Student: What surface does this minibinder cover on its target, the bacterial bifunctional protein PaaZ?

The target sequence is: MRRYFEDFEVGETWTSKTISLSEADIIRFAGEYDPQPMHTDPEAAAKGRFGSLIASGWQLAALTMRLFVEAGGYGETPMVGLGIDELRWRRPVKPGDQLTVTREVVEASRHEKRPEYGRIRTKVTMTNQDGETVMTYTSLGQVPARNAG

The starting binder, 68 residues long, is: NELLEQAKVLYLQVKQMHKEGNVPKKGLERFKKMYEELKAEVKKNPDPDDKKLKKMLEEIKKFLKKLQ

The two are predicted to dock like this:
């Protein structure tokens, strides 16, 4: 079902299934988008600061969208992504870590100049198997309102 | 409060795990109680560096591992 701005509530949440990244997944992404040795070369990474191959932080951000979209995402709702605020990579992710993503609507506000639109801020948190936060960010989206106000 | 936000995320995770059949009702209820206790304590003392609050969060994380 299509949603309008007025249908979003602060405090609504969604939580993904738990997944992991293989060594091959990590190397493949990094080879394309972040080819630093700590993300592409297990032997070099083992000698480095983290003691192991670790996933690119950019892969973690992309994964949050993949998990959301594969679960249905916004469906027919015409949400337009406008940006991401306060992206933080808080802990490294190794092959086999169990990752879960939570989204929470933290702000919903009508567009000041174009009241036929509303803006939704969503906090996105990725956690690992130990309950530790590995990444957070807040996304900003824009969606048509049912009424101009 | 950062400690409460972390605990909230974990509680949502456990609720989802229960919905999926991976955590029994008894485990969810105990986790909920631990979360509510932390929430109440944060209301009294919102200092994110408080030793008692950090210990309560660590116990929640330990219990999470037992549920997995």
């Amino acid at each position: 079902m299509r949603r309008y701005f007025e249908d979003f509530e602060v405090g609504e949440t969604w939580t993904s299934k738990t997944i992991s990244l293989s060594e091959a997944d990590i190397i493949r992404f990094a080879g394309e988008y972040d080819p630093q040795p700590m993300h592409t070369d297990p032997e070099a990474a083992a000698k480095g600061r983290f003691g192991s191959l670790i996933a690119s932080g950019w892969q973690l951000a992309a994964l949050t969208m993949r998990l959301f979209v594969e679960a249905g995402g916004y469906g027919e709702t015409p949400m337009v992504g406008l940006g991401i605020d306060e992206l933080r990579w808080r802990r490294p992710v190794k092959p086999g870590d169990q990752l879960t993503v939570t989204r929470e609507v933290v702000e919903a506000s009508r567009h000041e100049k174009r009241p036929e639109y509303g803006r939704i801020r969503t906090k996105v948190t990725m956690t690992n198997q130990d309950g530790e936060t590995v990444m957070t960010y807040t996304s900003l989206g824009q969606v048509p309102a049912r009424n101009a106000g | 409060n950062e400690l409460l936000e972390q605990a909230k995320v974990l509680y949502l995770q456990v609720k989802q795990m229960h919905k999926e059949g991976n955590v029994p009702k008894k485990g969810l209820e105990r986790f909920k109680k631990m979360y509510e206790e932390l929430k109440a304590e944060v209301k009294k003392n919102p200092d994110p560096d408080d030793k008692k609050l950090k210990k309560m969060l660590e116990e929640i994380k330990k219990f999470l591992k037992k549920l997995q």

Tutor: It covers threonine-rich strands and a neighboring loop containing the target's D130, G131 and E132. The binder's first helix lies across the strands, and its third meets the loop. All structures here are modelled, and computation rather than measurement decides whether a swap strengthens binding, weakens it or leaves it alone. Each design is compared with the parent, the best so far.

Student: What does Q6R+V9N do?

Tutor: In the first helix, Q6 grazes the target's T133 and V9 rests on its T125. Predicted binding is about the same, so the parent stays. The binder shifts: R6 hydrogen-bonds to the target's D130 backbone, and N9 to its G131 backbone and T133. Binder K8 loses its salt bridge to target E104, so gains and losses may cancel.

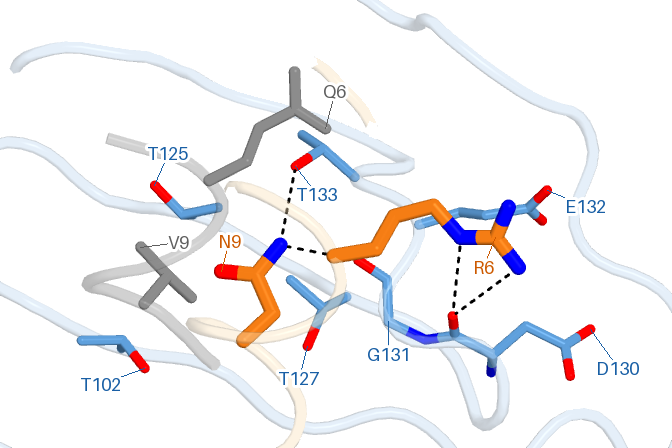
Q6R+V9N near target T125, D130, G131 and T133, with old side chains gray, new ones orange and target residues blue. Throughout, dashed lines are the polar contacts of just the one model drawn; the discussion ignores those that don't recur across predictions.

Student: And K8H+Q16L?

Tutor: Both are in the first helix, where K8 pairs with the target's E104 and Q16 lies against its T15. This design is expected to be a far weaker binder. It has no reliable placement on the target, so a lost salt bridge is only a possible cause.

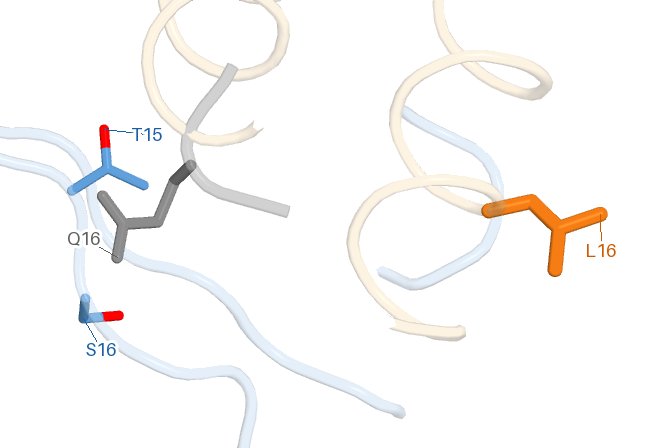
Q16L overlaid on the parent's pose, beside target T15 and S16.

Student: How about V9L+K61S?

Tutor: V9 touches the target's T125, while K61, in the third helix, forms a salt bridge with its E132. A much weaker binder is expected, with no dependable pose. Leucine may crowd the strands, and serine gives up a positive charge beside an acidic loop.

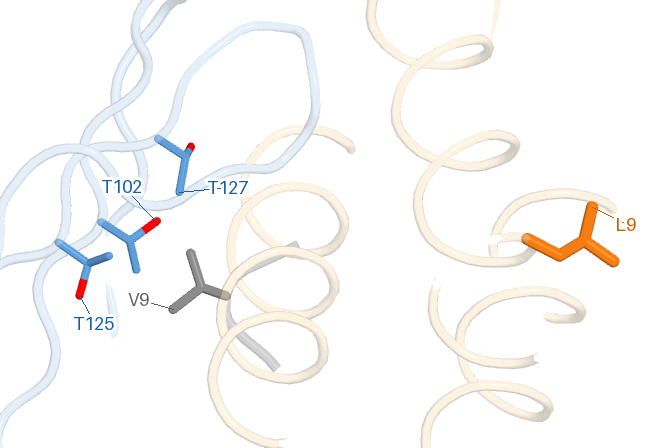
V9L overlaid on the parent's pose, among target T102, T125 and T127.

Student: What happens with V9N+L12Y?

Tutor: V9 sits on the target's T125, and L12, a helical turn along, on its T13. This is expected to be a comparable binder, and neither swap is kept. In a shifted pose, N9 again hydrogen-bonds to the target's G131 backbone and T133, while Y12 meets its T102. Binder K8 again parts from target E104, perhaps offsetting the new bonds.

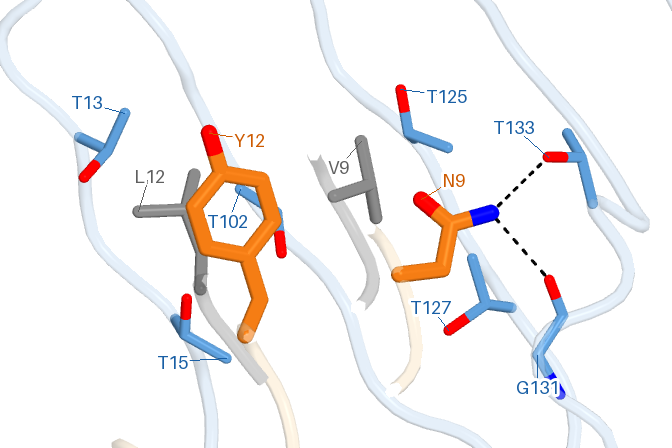
V9N+L12Y with target T13, T102, T125, G131 and T133.

Student: What about E5D+L10K?

Tutor: From the first helix, E5 makes a salt bridge with the target's K123, and L10 covers its G131. The design is expected to be a far weaker binder, and its placement is uncertain. Aspartate has less reach, and lysine may be a poor substitute for a nonpolar group lying against glycine.

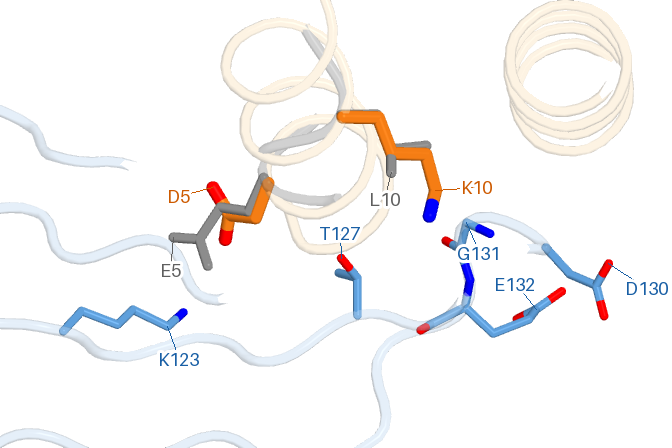
E5D+L10K overlaid on the parent's pose, near target K123, D130 and G131.

Student: And L12N+E20N?

Tutor: L12 leans on the target's T13, and E20, late in the first helix, just brushes its K17. Here a much weaker binder is expected. No trustworthy contacts emerge, but asparagine offers less nonpolar surface than leucine and tends to destabilize helices, either of which could matter.

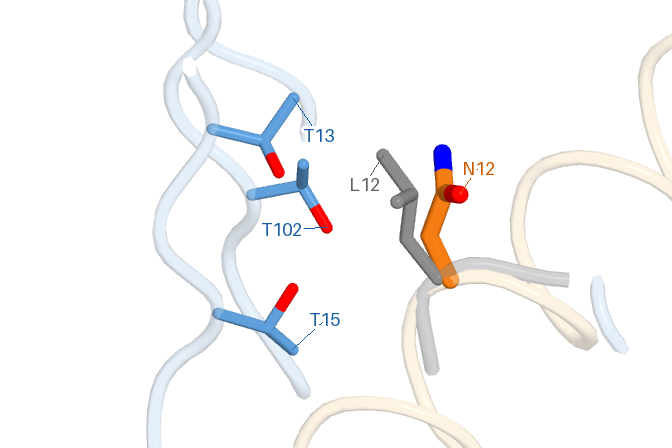
L12N beside target T13, T15 and T102.

Student: How does L10T+Q13L fare?

Tutor: L10 lies over the target's G131, and Q13, also in the first helix, hydrogen-bonds to its T100. The pair is expected to make a far weaker binder, without a settled pose. Leucine's side chain cannot supply that hydrogen bond, and threonine may cover the glycine less well.

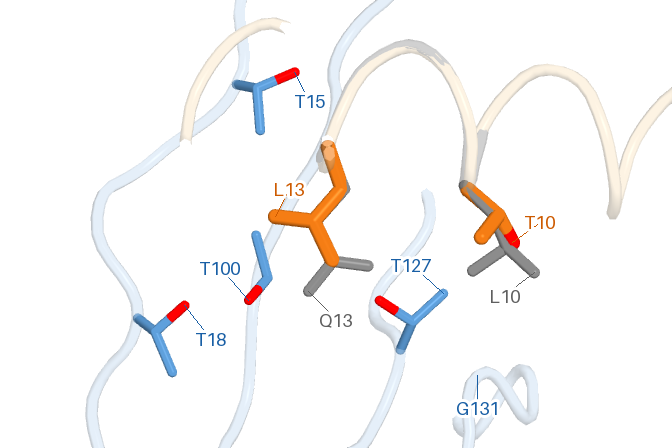
L10T+Q13L overlaid on the parent's pose, near target T100, T127 and G131.

Student: What comes of Q6R+L12Q?

Tutor: Q6 hardly reaches the target's T133, while L12 contacts its T13. Expect a much weaker binder, one with no clear position on the target. Q6R is tolerated alongside V9N, so suspicion falls on the polar glutamine at 12, although V9N could be masking a cost of Q6R.

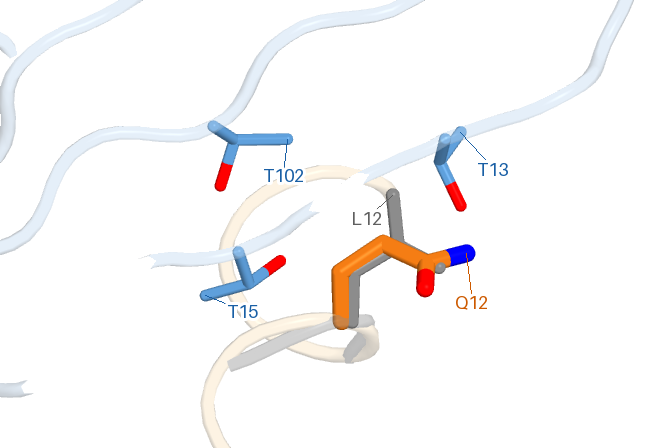
L12Q overlaid on the parent's pose, by target T13, T15 and T102.

Student: And E5H+L12Q?

Tutor: E5 pairs with the target's K123, and L12 rests against its T13. This too is expected to be a far weaker binder. The pose is unresolved, and losing the negative charge, the nonpolar contact or both could be responsible.

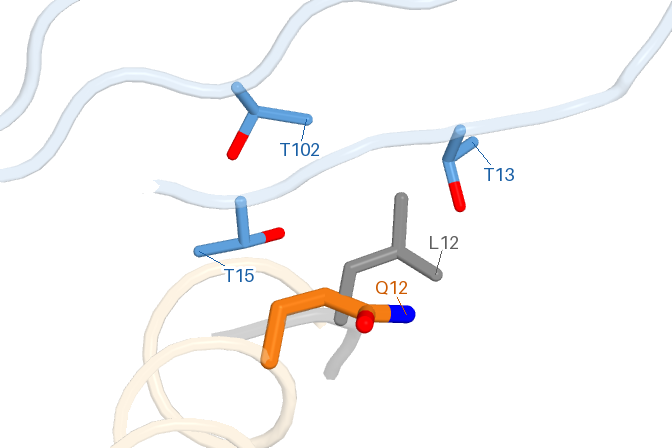
L12Q with target T13, T15 and T102.

Student: What does E5N+K61I give?

Tutor: Both old residues form salt bridges, E5 with the target's K123 and K61 with its E132. A much weaker binder is expected. No convincing complex emerges, plausibly because neutral side chains cannot keep either charge pair.

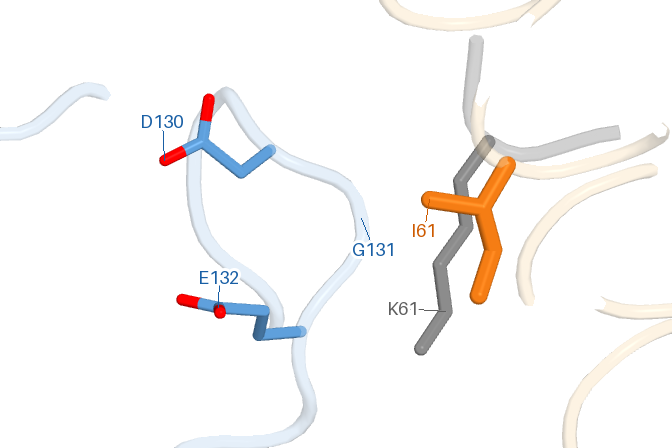
K61I beside target D130, G131 and E132.

Student: How about L12Q+E37K?

Tutor: L12 touches the target's T13, whereas E37, in the second helix, has no consistent partner on the target. The result is expected to be a far weaker binder, again without a reliable pose. Every design with asparagine or glutamine at 12 fares badly, which suggests a need for nonpolar surface there, though each carries a second swap.

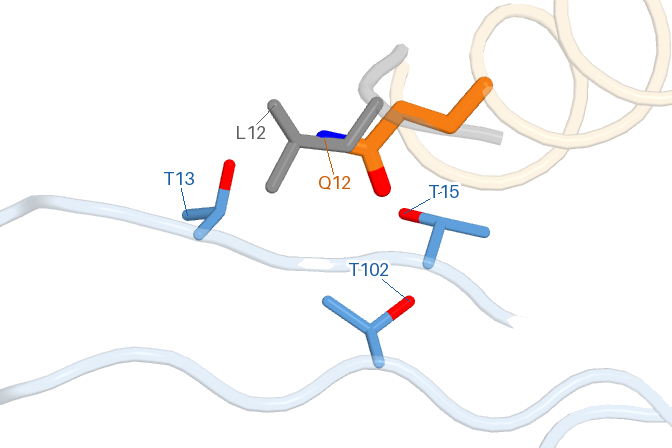
L12Q near target T13, T15 and T102.

Student: And V9N+L64K?

Tutor: V9 rests on the target's T125, and L64, in the third helix, skims its G131. This design is expected to be a far stronger binder and becomes the parent. The pose shifts, with N9 settling against the target's T127 and G131 and hydrogen-bonding to that glycine's backbone. K64 bonds to the target's Q129 backbone. Binder E5 and Q6 gain hydrogen bonds to target T133 and the D130 backbone, respectively, while binder K8 loses its salt bridge.

Holding the loop's backbone from both helices probably helps. The other V9N designs only match the start, which points toward K64 or the combination, but neither swap appears alone.

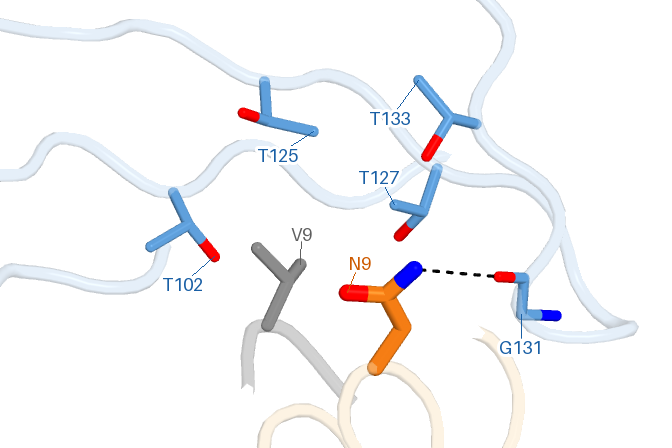
V9N among target T125, T127, G131 and T133.

Student: From this parent, what does N9S+L10E do?

Tutor: N9 bonds to the target's G131 backbone, and L10 now lies against its D130 and G131. A far weaker binder is expected, with its placement in doubt. Serine may be too short to keep the bond, and glutamate would bring negative charge close to the target's acidic D130.

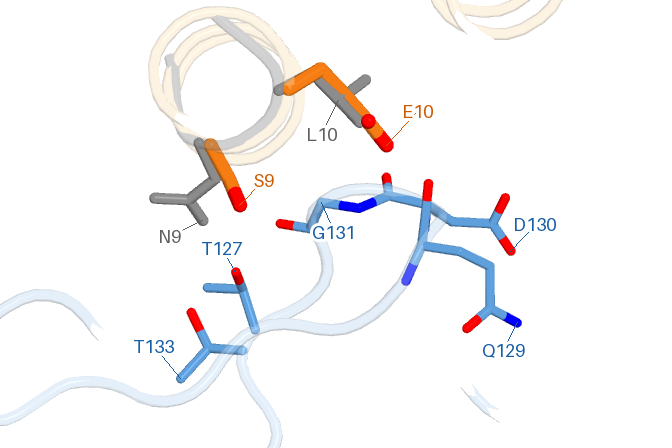
N9S+L10E overlaid on the parent's pose, near target T127, D130 and G131.

Student: What about Q6H+K64T?

Tutor: Each old residue hydrogen-bonds to the target's backbone, Q6 at D130 and K64 at Q129. This is expected to be a much weaker binder. H6 still lies against the target's G131 and E132 but lacks the bond, and T64 makes no lasting contact. Reaching that backbone seems to take long, flexible polar side chains, though the two effects cannot be separated.

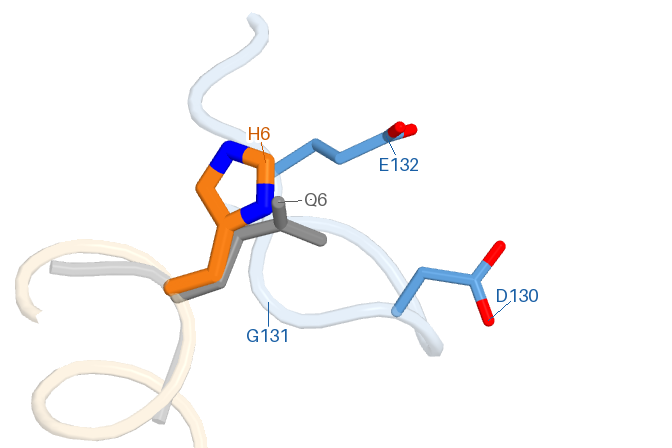
Q6H beside target D130, G131 and E132.

Student: How does L12V+K61R fare?

Tutor: In this parent, L12 only grazes the target's T15 and T102, and K61 rests on its D130. The design is expected to be a stronger binder, so both swaps carry forward. V12 fits against the target's T15, and R61 adds a hydrogen bond to its D130 backbone, while binder Q6 loses its own bond there. Compact valine may suit the threonine surface, and arginine's broad hydrogen-bonding tip may suit the loop. Either could account for the gain.

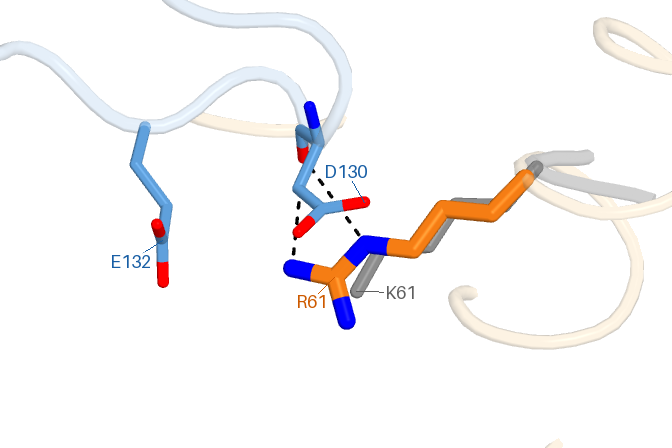
K61R beside target D130 and E132.

Student: And N9V+R61K?

Tutor: N9 hydrogen-bonds to the target's G131 backbone and T133, and R61 to its D130 backbone. A far weaker binder is expected, so the parent stays. V9 still touches the target's T127 and G131, and K61 its D130, but those hydrogen bonds vanish, as does the one from binder E5 to target T133. Binder Q6 regains its backbone bond, apparently without making up the difference. Simply touching the loop does not seem to be enough.

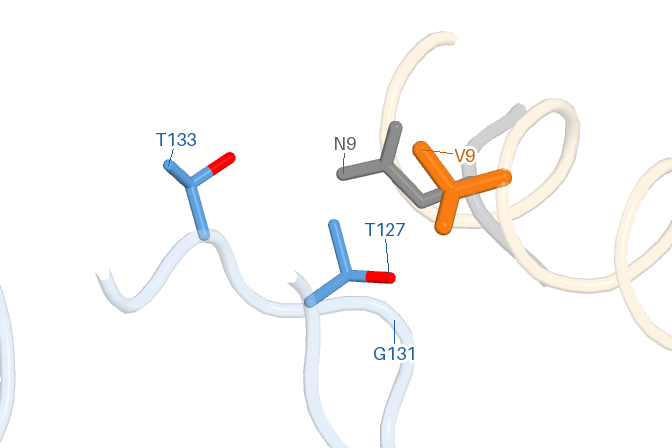
N9V among target T127, G131 and T133.

Student: Which design ranks best overall?

Tutor: The one carrying V9N+L12V+K61R+L64K, which has a confidently predicted interface and is expected to be a far stronger binder than the start.

Its sequence is: NELLEQAKNLYVQVKQMHKEGNVPKKGLERFKKMYEELKAEVKKNPDPDDKKLKKMLEEIRKFKKKLQ

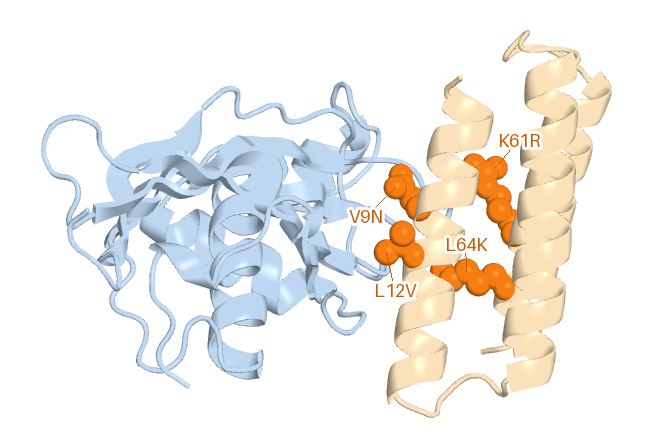
The whole final complex, with the target pale blue, the binder pale orange and side chains that differ from the start as orange spheres.

Student: So what does this target want from a binder?

Tutor: The predictions favor hydrogen bonds to the backbone of the target's Q129 to G131 loop, supplied by binder asparagine at 9, arginine at 61 and lysine at 64. They also favor nonpolar contacts close by, with binder L10 over target G131 and binder V12 on target T15. Polar residues complete the modelled interface: binder Q13 bonds to target T127 and the N128 backbone, binder E5 bonds to target T133, and binder E2 pairs with target R91.

Because the swaps come in pairs, advice about any single position is an inference. With that caution, the predictions disfavor valine, leucine or serine in place of the binder's N9, charged or small polar residues at 10, asparagine or glutamine at 12, leucine at 13, replacing E5, and short, uncharged side chains at 61 or 64.